# A nanobody against a Lactobacillales tyrosine-protein phosphatase

The starting design was a 126-residue nanobody that sat with all three CDR loops against the helices, strands and loops of its target, a tyrosine-protein phosphatase from Lactobacillales.

Target sequence: MIDLHCHILPNIDDGPDSVAAAVAMAKKAVNQGIQHVLCTPHYNDKYHNKKNEIISAVDELQFILDDKKIPLKLYEGQEVRIFRELEEAIARDEILFADVTDRYLLVEFPSDEIPIYAERLMYDLRVKEIVPIIVHPERNRGFQKDTEAIYSFLSMGCLAQLTAPSLIGRFGKEVQKLSHHFVANHIVQMIASDAHGINKRNFYLKEAYQYVARHFGHDLVHDMKEVSRSIINGDEVSFTPYK

Starting nanobody: QVQLVESGGGLVQAGGSLRLSCAASGRTVRRHTVGWYRQAPGKQRELVAAISRGGPTKYGDFVKGRFTISRGNAKNTVYLQMNSLSVEDTAVYYCAASRGYISSNGAVIIPDLVYWGQGTQVTVSS

The predicted pose of the binder on its target:
Amino acid sequence: MIDLHCHILPNIDDGPDSVAAAVAMAKKAVNQGIQHVLCTPHYNDKYHNKKNEIISAVDELQFILDDKKIPLKLYEGQEVRIFRELEEAIARDEILFADVTDRYLLVEFPSDEIPIYAERLMYDLRVKEIVPIIVHPERNRGFQKDTEAIYSFLSMGCLAQLTAPSLIGRFGKEVQKLSHHFVANHIVQMIASDAHGINKRNFYLKEAYQYVARHFGHDLVHDMKEVSRSIINGDEVSFTPYK
Amino acid sequence: QVQLVESGGGLVQAGGSLRLSCAASGRTVRRHTVGWYRQAPGKQRELVAAISRGGPTKYGDFVKGRFTISRGNAKNTVYLQMNSLSVEDTAVYYCAASRGYISSNGAVIIPDLVYWGQGTQVTVSS
Repeated sequence: MIDLHCHILPNIDDGPDSVAAAVAMAKKAVNQGIQHVLCTPHYNDKYHNKKNEIISAVDELQFILDDKKIPLKLYEGQEVRIFRELEEAIARDEILFADVTDRYLLVEFPSDEIPIYAERLMYDLRVKEIVPIIVHPERNRGFQKDTEAIYSFLSMGCLAQLTAPSLIGRFGKEVQKLSHHFVANHIVQMIASDAHGINKRNFYLKEAYQYVARHFGHDLVHDMKEVSRSIINGDEVSFTPYK
Repeated sequence: QVQLVESGGGLVQAGGSLRLSCAASGRTVRRHTVGWYRQAPGKQRELVAAISRGGPTKYGDFVKGRFTISRGNAKNTVYLQMNSLSVEDTAVYYCAASRGYISSNGAVIIPDLVYWGQGTQVTVSS
């Protein structure tokens, strides 16, 4: 299993506050059946982790995991809060993509809105052959109030990523209901943990895939896992028609 | 799909210099650890130099400050500047890209998947 969204790096954002806590998360990931983790610290107004700082933090944690014989492979990534100057930051090589070929970019919207500039910015990224992945749209109040708004982004070629605990009800019934709708209509192409610890904001990726298998079948689980493999490798994702 | 192409090899007199280039086609290597390796006839392939995707470098003990590994401005090309060449430097030089890293104690950690170039011959005449 591959987890494309995890706040596992210690002392870098709102994830673990110690190396010991990060190691505990790595052990939990292995117990979930996760073998590969994209480390995605926040890039926003509160956390200004630069590309090289993230790479160094990944390499430091990977060395500790290897020394402890914990069989988890770490990859450097970033969860980028959308902002007007994102294109310029990409051009200055300040932004870290999900893949080593700089194709896929995890983009977080503000929790309370869909910014009025978001459609134009996402379109401009698509013109540059960058594929934005809108993360946890089920937890965004703008998409909660207008579930059809996601289709404008999907129609230009953006992808969407569901957060695992949302699907199994850890964020309440309304978020779970929207999450189920997003999976049923192929609005989201992948699921990731967005884990921040083992007590609060845990992984639940295994449980989320079990939910998908029970409600939608094992073929959809296979397809979502293949999408995650393609993204981390920088390969093209097969486009599945959404409804 | 990463395809690596080495260039800059050839014949050089002892004490001379060469600059090897490793360029990717198809996909970028900006976020790969890139290493130069060499293999002389009858010897095992050995690390010459590596540059991690985060910037840190590592050199083989035999380099002794004579060689410098670097990335180009676009970071999709990796160079090996080789100075003060001797006949013992005669070998086929290979570029390799991986998702590996250079640890805090200087070890080059290479994952299972490595993309290799076809190699370029360096011949140092006395």

All structures and binding outcomes here were computed, not measured. Numbering runs sequentially along each chain and follows no antibody scheme.

In CDR1, Arg31 formed a salt bridge with the target's Glu76, while Arg27, Thr28 and His32 rested on the target loop carrying Val100 and Thr101. In CDR2, Arg53 paired with target Asp59 and Glu76. From CDR3, Arg99 lay against target Tyr75 and Val100, and Tyr101 hydrogen-bonded to target Asp66. Each trial altered the best design so far, called the parent.

## Trial 1: Thr28Leu

The CDR1 mutation Thr28Leu ranked lower than the starting design. Threonine had rested against target Thr101, and with leucine the complex could not be placed reliably. A larger side chain without a hydroxyl may have fitted this spot poorly.

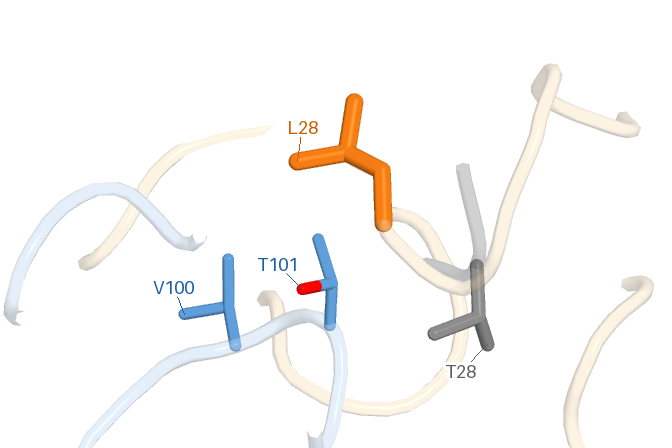
Thr28Leu near target Val100 and Thr101, with the old side chain gray, the new one orange and target residues blue. Dashes in these pictures mark polar contacts in a single prediction; a bond that most other predictions lack is treated as absent in the text.

## Trial 2: Arg27Trp and His32Leu

Together, Arg27Trp and His32Leu reduced predicted binding. In the parent, these CDR1 residues touched target Thr101 and Val100, respectively. The more hydrophobic variant had no dependable binding geometry, and this trial could not apportion the loss between its mutations.

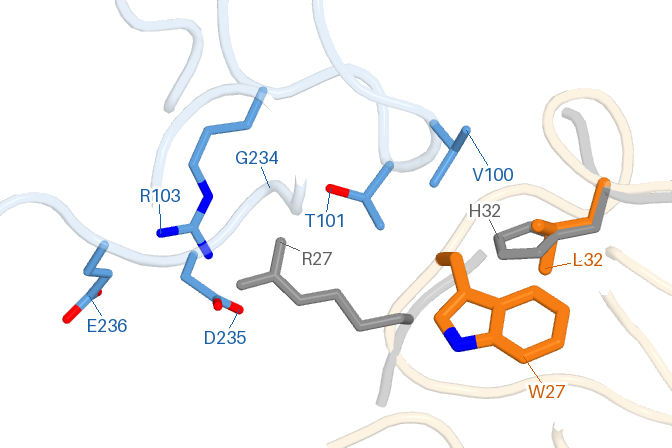
Arg27Trp and His32Leu laid onto the parent's pose, with target residues including Val100, Thr101 and Arg103.

## Trial 3: Arg31Leu

With Arg31Leu, predicted affinity was lower. Besides its salt bridge, the arginine had hydrogen-bonded to the target backbone at Glu76, Phe97 and Asp99. A leucine side chain offers neither charge nor hydrogen bonds, which probably explains why no convincing complex emerged.

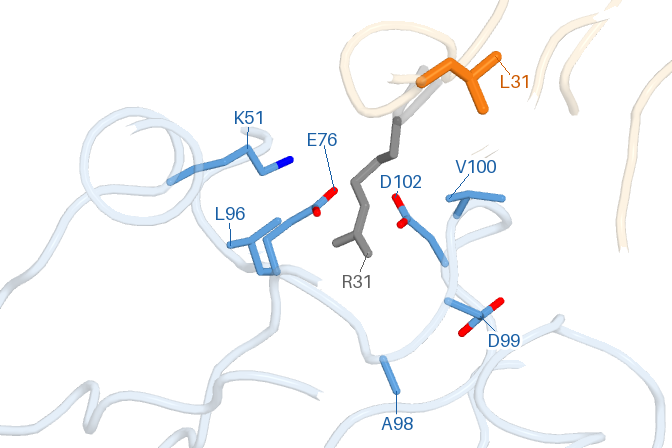
Arg31Leu among target residues including Glu76, Asp99 and Val100.

## Trial 4: Pro56Arg

Pro56Arg, in CDR2, ranked higher and became the parent. Proline had made no consistent contact, whereas arginine formed a salt bridge with target Glu60 and lay against Phe63. Its long, positively charged side chain appeared to suit a helix with an acid beside an aromatic ring.

The whole nanobody also shifted, so the gain may not have been purely local. Binder Ser52 gained a hydrogen bond to target Asp59, Arg53 one to the backbone of target Leu74, and the Arg99 backbone one to target Lys73. Salt bridges from binder Arg30 to target Asp102 and from framework Lys75 to target Asp93 were lost.

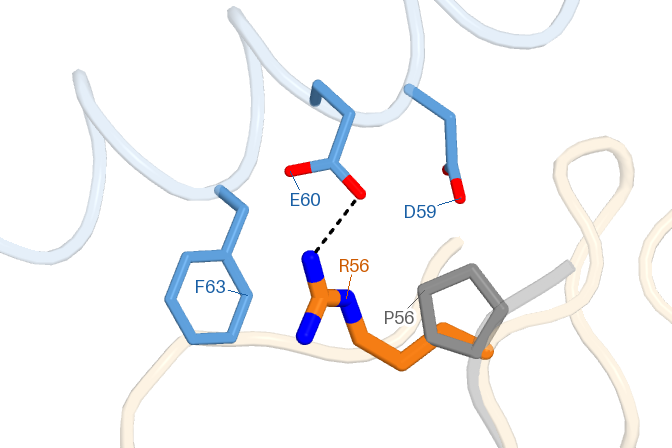
Pro56Arg with target Asp59, Glu60 and Phe63, the old binder laid onto the new pose.

## Trial 5: Arg31Glu

Arg31Glu ranked far worse than the new parent. Arg31 now paired with both Glu76 and Asp102 of the target. Reversing its charge presumably turned that attraction into repulsion, and the prediction gave no trustworthy arrangement.

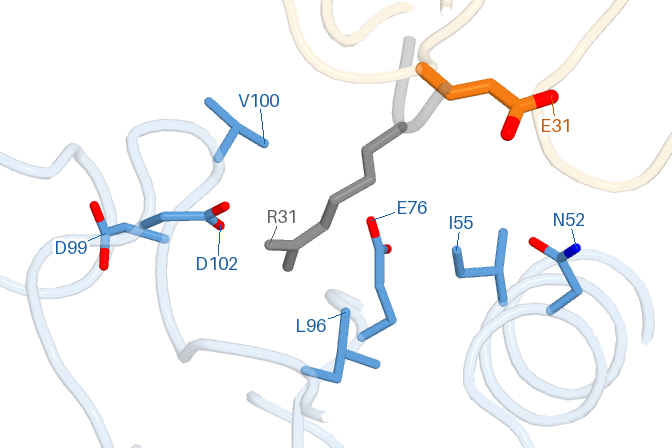
Arg31Glu laid onto the parent's pose, near target Glu76, Asp99 and Asp102.

## Trial 6: Arg30Ser and Gly54Ala

Combining Arg30Ser in CDR1 with Gly54Ala in CDR2 greatly reduced predicted binding. Arg30 had paired with target Asp93, though close to the like-charged Lys51, and the Gly54 backbone had hydrogen-bonded to target Asp59. The variant's placement was uncertain, and either mutation could have been responsible.

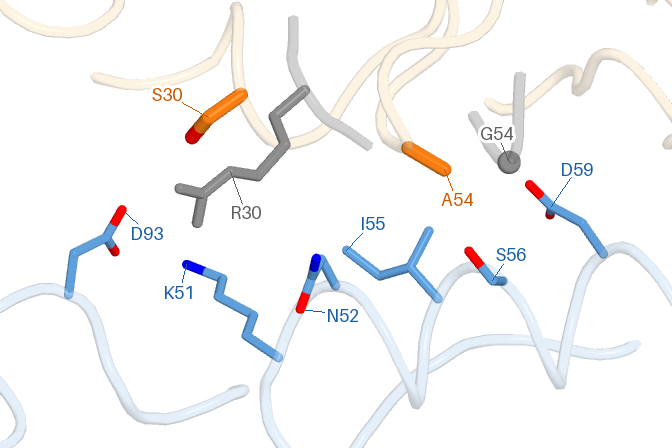
Arg30Ser and Gly54Ala with target residues including Lys51, Asp59 and Asp93.

## Trial 7: His32Leu and Asn105Ser

Combining His32Leu in CDR1 with Asn105Ser in CDR3 improved predicted binding, and both were carried forward. Leucine kept histidine's contact with target Val100, plausibly as a better hydrophobic match. Ser105 only grazed target Asp66, where asparagine had made no lasting contact.

Nearby, binder Arg27 left target Thr101 for a salt bridge with Asp93, and binder Thr28 settled against target Val100. Neither mutation was tested alone, so the credit belonged to the pair.

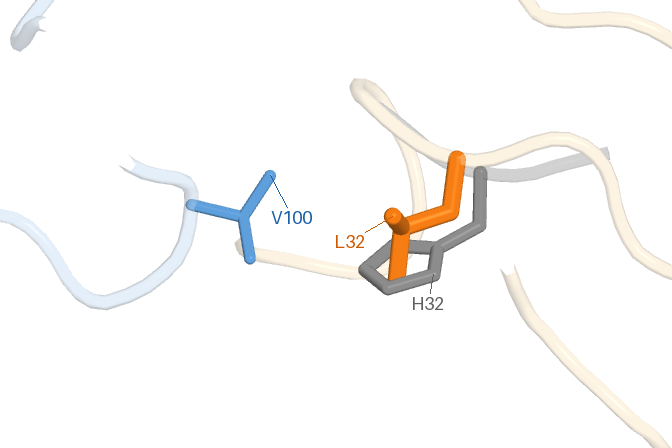
His32Leu beside target Val100.

## Trial 8: Arg31His and Ser104Gly

The variant with Arg31His and Ser104Gly was expected to be a much weaker binder. Arg31 had held its network of target acids and backbone groups, while Ser104 in CDR3 had hydrogen-bonded to target Asp66 and touched Phe63 and Asp67. Histidine is shorter than arginine and mostly neutral, and glycine has no hydroxyl, so either change might explain the lack of a reliable complex.

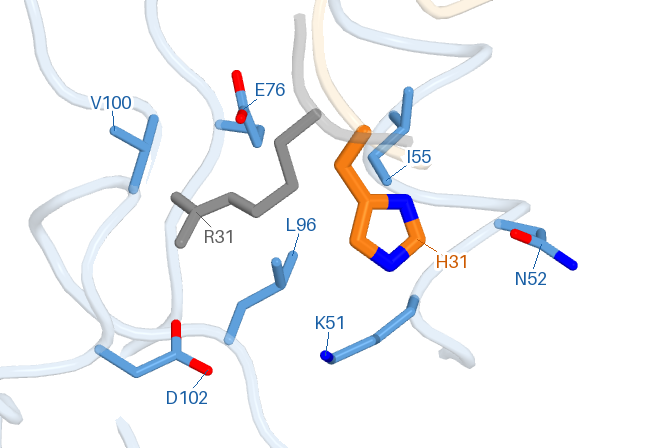
Arg31His among target residues including Glu76, Leu96, Val100 and Asp102.

## Trial 9: Arg30Ser

On its own, Arg30Ser left predicted binding essentially unchanged, and the parent stayed. Arginine had leaned on target Ile55, which serine only brushed. Binder Thr28 lost its contact with target Val100, and Gly54 its hydrogen bond to target Asp59, at no evident cost. This pointed toward Gly54Ala as the problem in trial 6, although the parent had since changed.

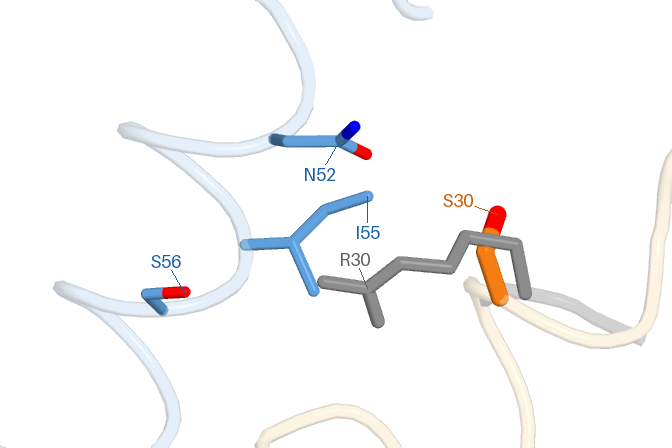
Arg30Ser near target Asn52, Ile55 and Ser56.

## Trial 10: Ser52Thr

Ser52Thr, in CDR2, ranked far lower. Serine had hydrogen-bonded to target Asp59, but threonine held no stable contact despite keeping a hydroxyl. Binder Arg27 gained a salt bridge to target Asp102, while Arg31 lost its bond to the target's Glu76 backbone and Thr28 came off target Val100. The extra methyl group may have disturbed a close fit, with effects reaching CDR1.

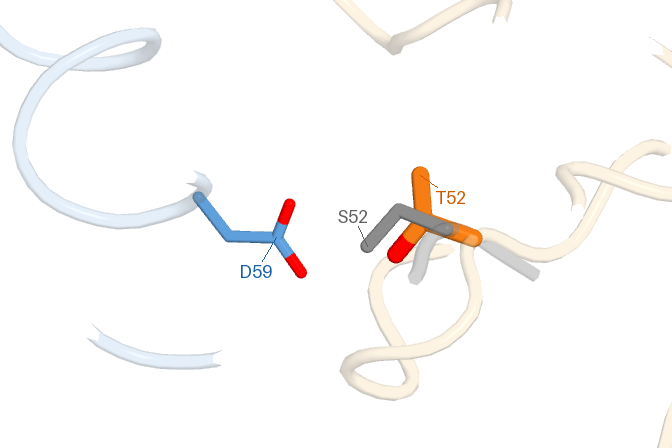
Ser52Thr beside target Asp59.

## Trial 11: Arg99Ala

Predicted affinity was much lower with Arg99Ala. This CDR3 arginine had stretched across target Tyr75 and Val100, paired with Glu76 and hydrogen-bonded to the backbone of Ala98 and Ile232. Alanine was probably too short to replace any of that, and the variant found no well-defined position.

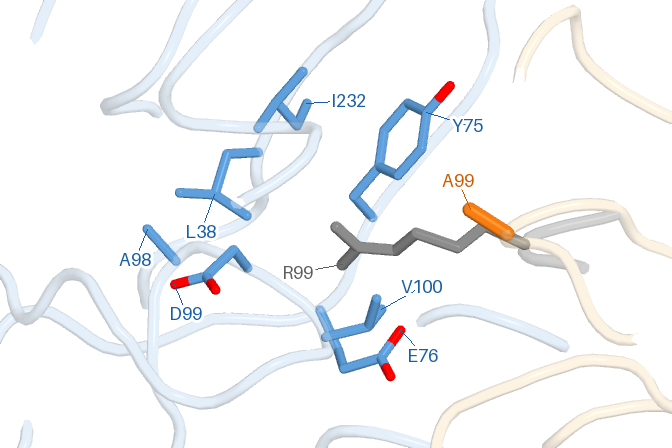
Arg99Ala with target residues including Tyr75, Glu76, Val100 and Ile232.

## Trial 12: Gly54Asp

Gly54Asp ranked far worse than the parent. The glycine backbone had bonded to target Asp59, and the aspartate variant could not be modelled with confidence. Losing that bond had been harmless in trial 9, so crowding or backbone strain seemed likelier causes, as they would be for alanine. Repulsion from target Asp59 and Glu60 may have added to the cost.

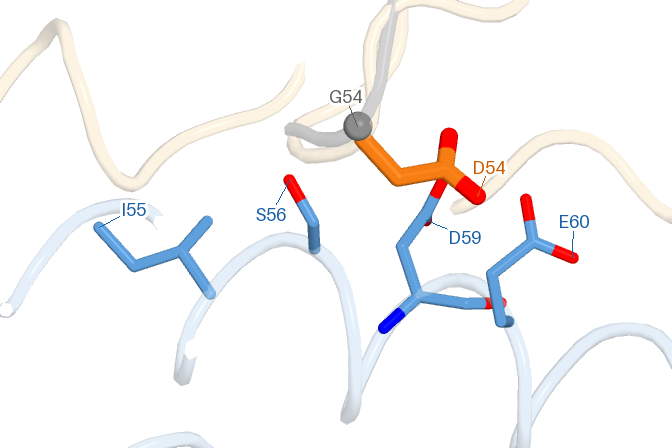
Gly54Asp laid onto the parent's pose, near target Ile55, Ser56, Asp59 and Glu60.

## Trial 13: Arg56Leu

Arg56Leu sharply reduced predicted binding. Arginine had engaged target Glu60 and Phe63, whereas leucine left the binding geometry unresolved. Leucine could in principle cover an aromatic ring, so arginine's advantage over both it and proline suggested that charge and reach mattered.

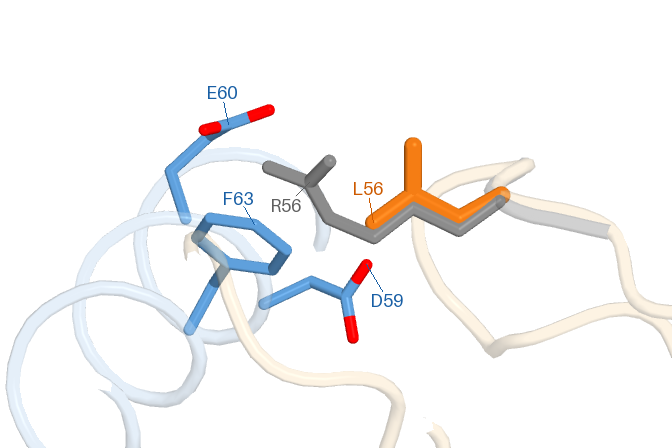
Arg56Leu laid onto the parent's pose, with target Asp59, Glu60 and Phe63.

## Trial 14: Arg30Lys

The Arg30Lys variant was expected to be a weaker binder. Where arginine had rested on target Ile55, lysine formed a salt bridge with target Asp93. The contacts did not explain the decline, particularly as serine had been tolerated.

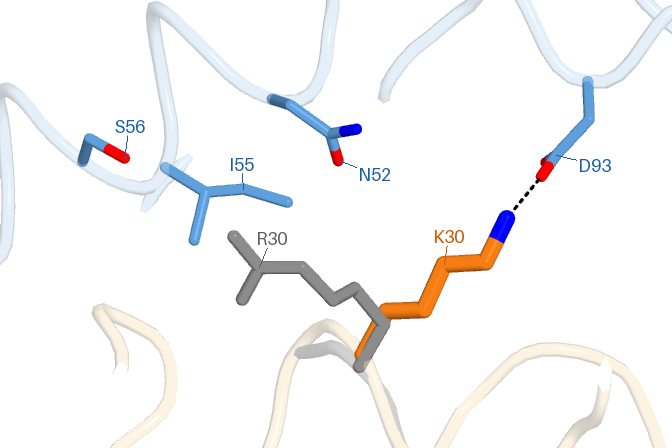
Arg30Lys with target residues including Ile55 and Asp93.

## Trial 15: Pro111Asp

Predicted affinity was higher with Pro111Asp, which became the parent. This CDR3 proline had no persistent partner, but aspartate formed a salt bridge with target Lys73 and a hydrogen bond with Tyr75. A carboxylate apparently suited this strand, which offered a positive charge and a hydroxyl within a largely acidic site. Binder Arg27 meanwhile stopped resting on target Asp93.

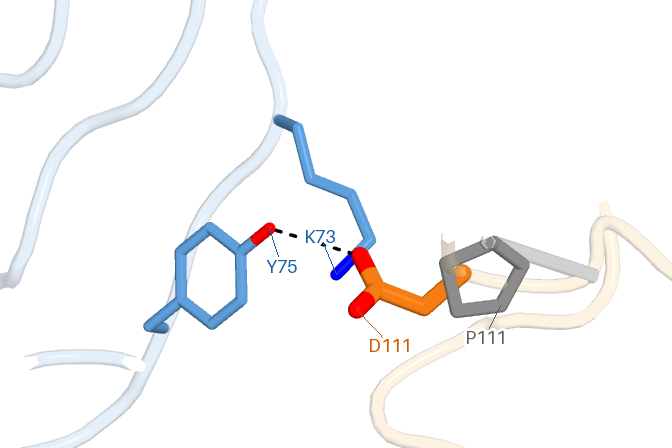
Pro111Asp beside target Lys73 and Tyr75.

## Trial 16: Arg27Asn

Arg27Asn ranked about level with the parent and was not kept. A salt bridge to target Asp102 gave way to a hydrogen bond with Asp93. Binder Arg30 gained contact with target Ile55, while Gly54 lost its bond to target Asp59. These exchanges may have balanced out, or simply mattered little.

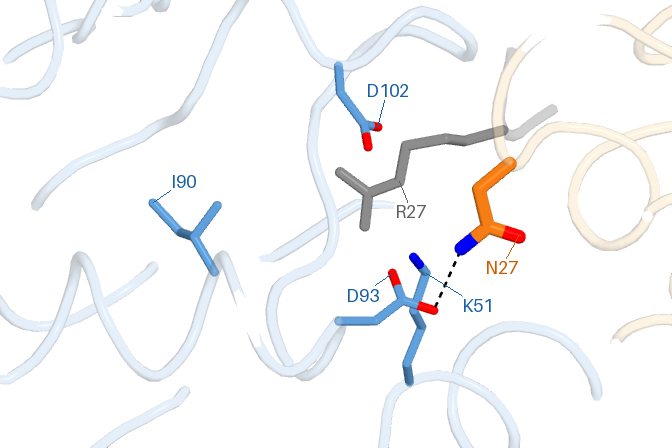
Arg27Asn near target Lys51, Ile90, Asp93 and Asp102.

## Pro56Arg, His32Leu, Asn105Ser and Pro111Asp together

The best design came from trial 15, carried these four mutations and ranked far higher than the start.

Final nanobody: QVQLVESGGGLVQAGGSLRLSCAASGRTVRRLTVGWYRQAPGKQRELVAAISRGGRTKYGDFVKGRFTISRGNAKNTVYLQMNSLSVEDTAVYYCAASRGYISSSGAVIIDDLVYWGQGTQVTVSS

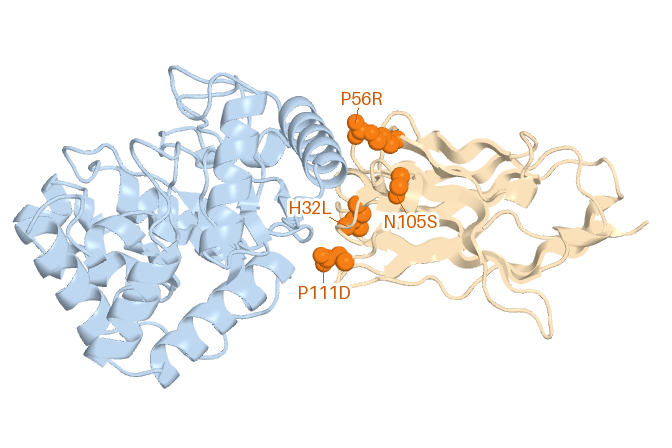
The final complex, with the target pale blue, the binder pale orange and side chains that differ from the start as orange spheres.

The predictions favored arginines facing this target's acids. Binder Arg31 reached target Glu76, Asp102 and nearby backbone, Arg56 joined target Glu60 and Phe63, and Arg99 combined backbone hydrogen bonds with packing against target Tyr75 and Val100. Every replacement at these positions ranked lower. The favored charge reversed at binder position 111, where aspartate met target Lys73 and Tyr75.

Opposite target Asp59, the models preferred the small Ser52 and Gly54. Leu32, against target Val100, was supported only in combination with Ser105. Binder Arg53, Tyr101 and Ser104 also contacted the target helix, though none was tested alone. Positions 27 and 30 changed partners readily and accepted asparagine and serine, respectively, although lysine at 30 ranked worse.

Above all, the predictions argued against removing the anchoring arginines, placing acids opposite the target's own, or adding bulk where CDR2 lay close to the helix.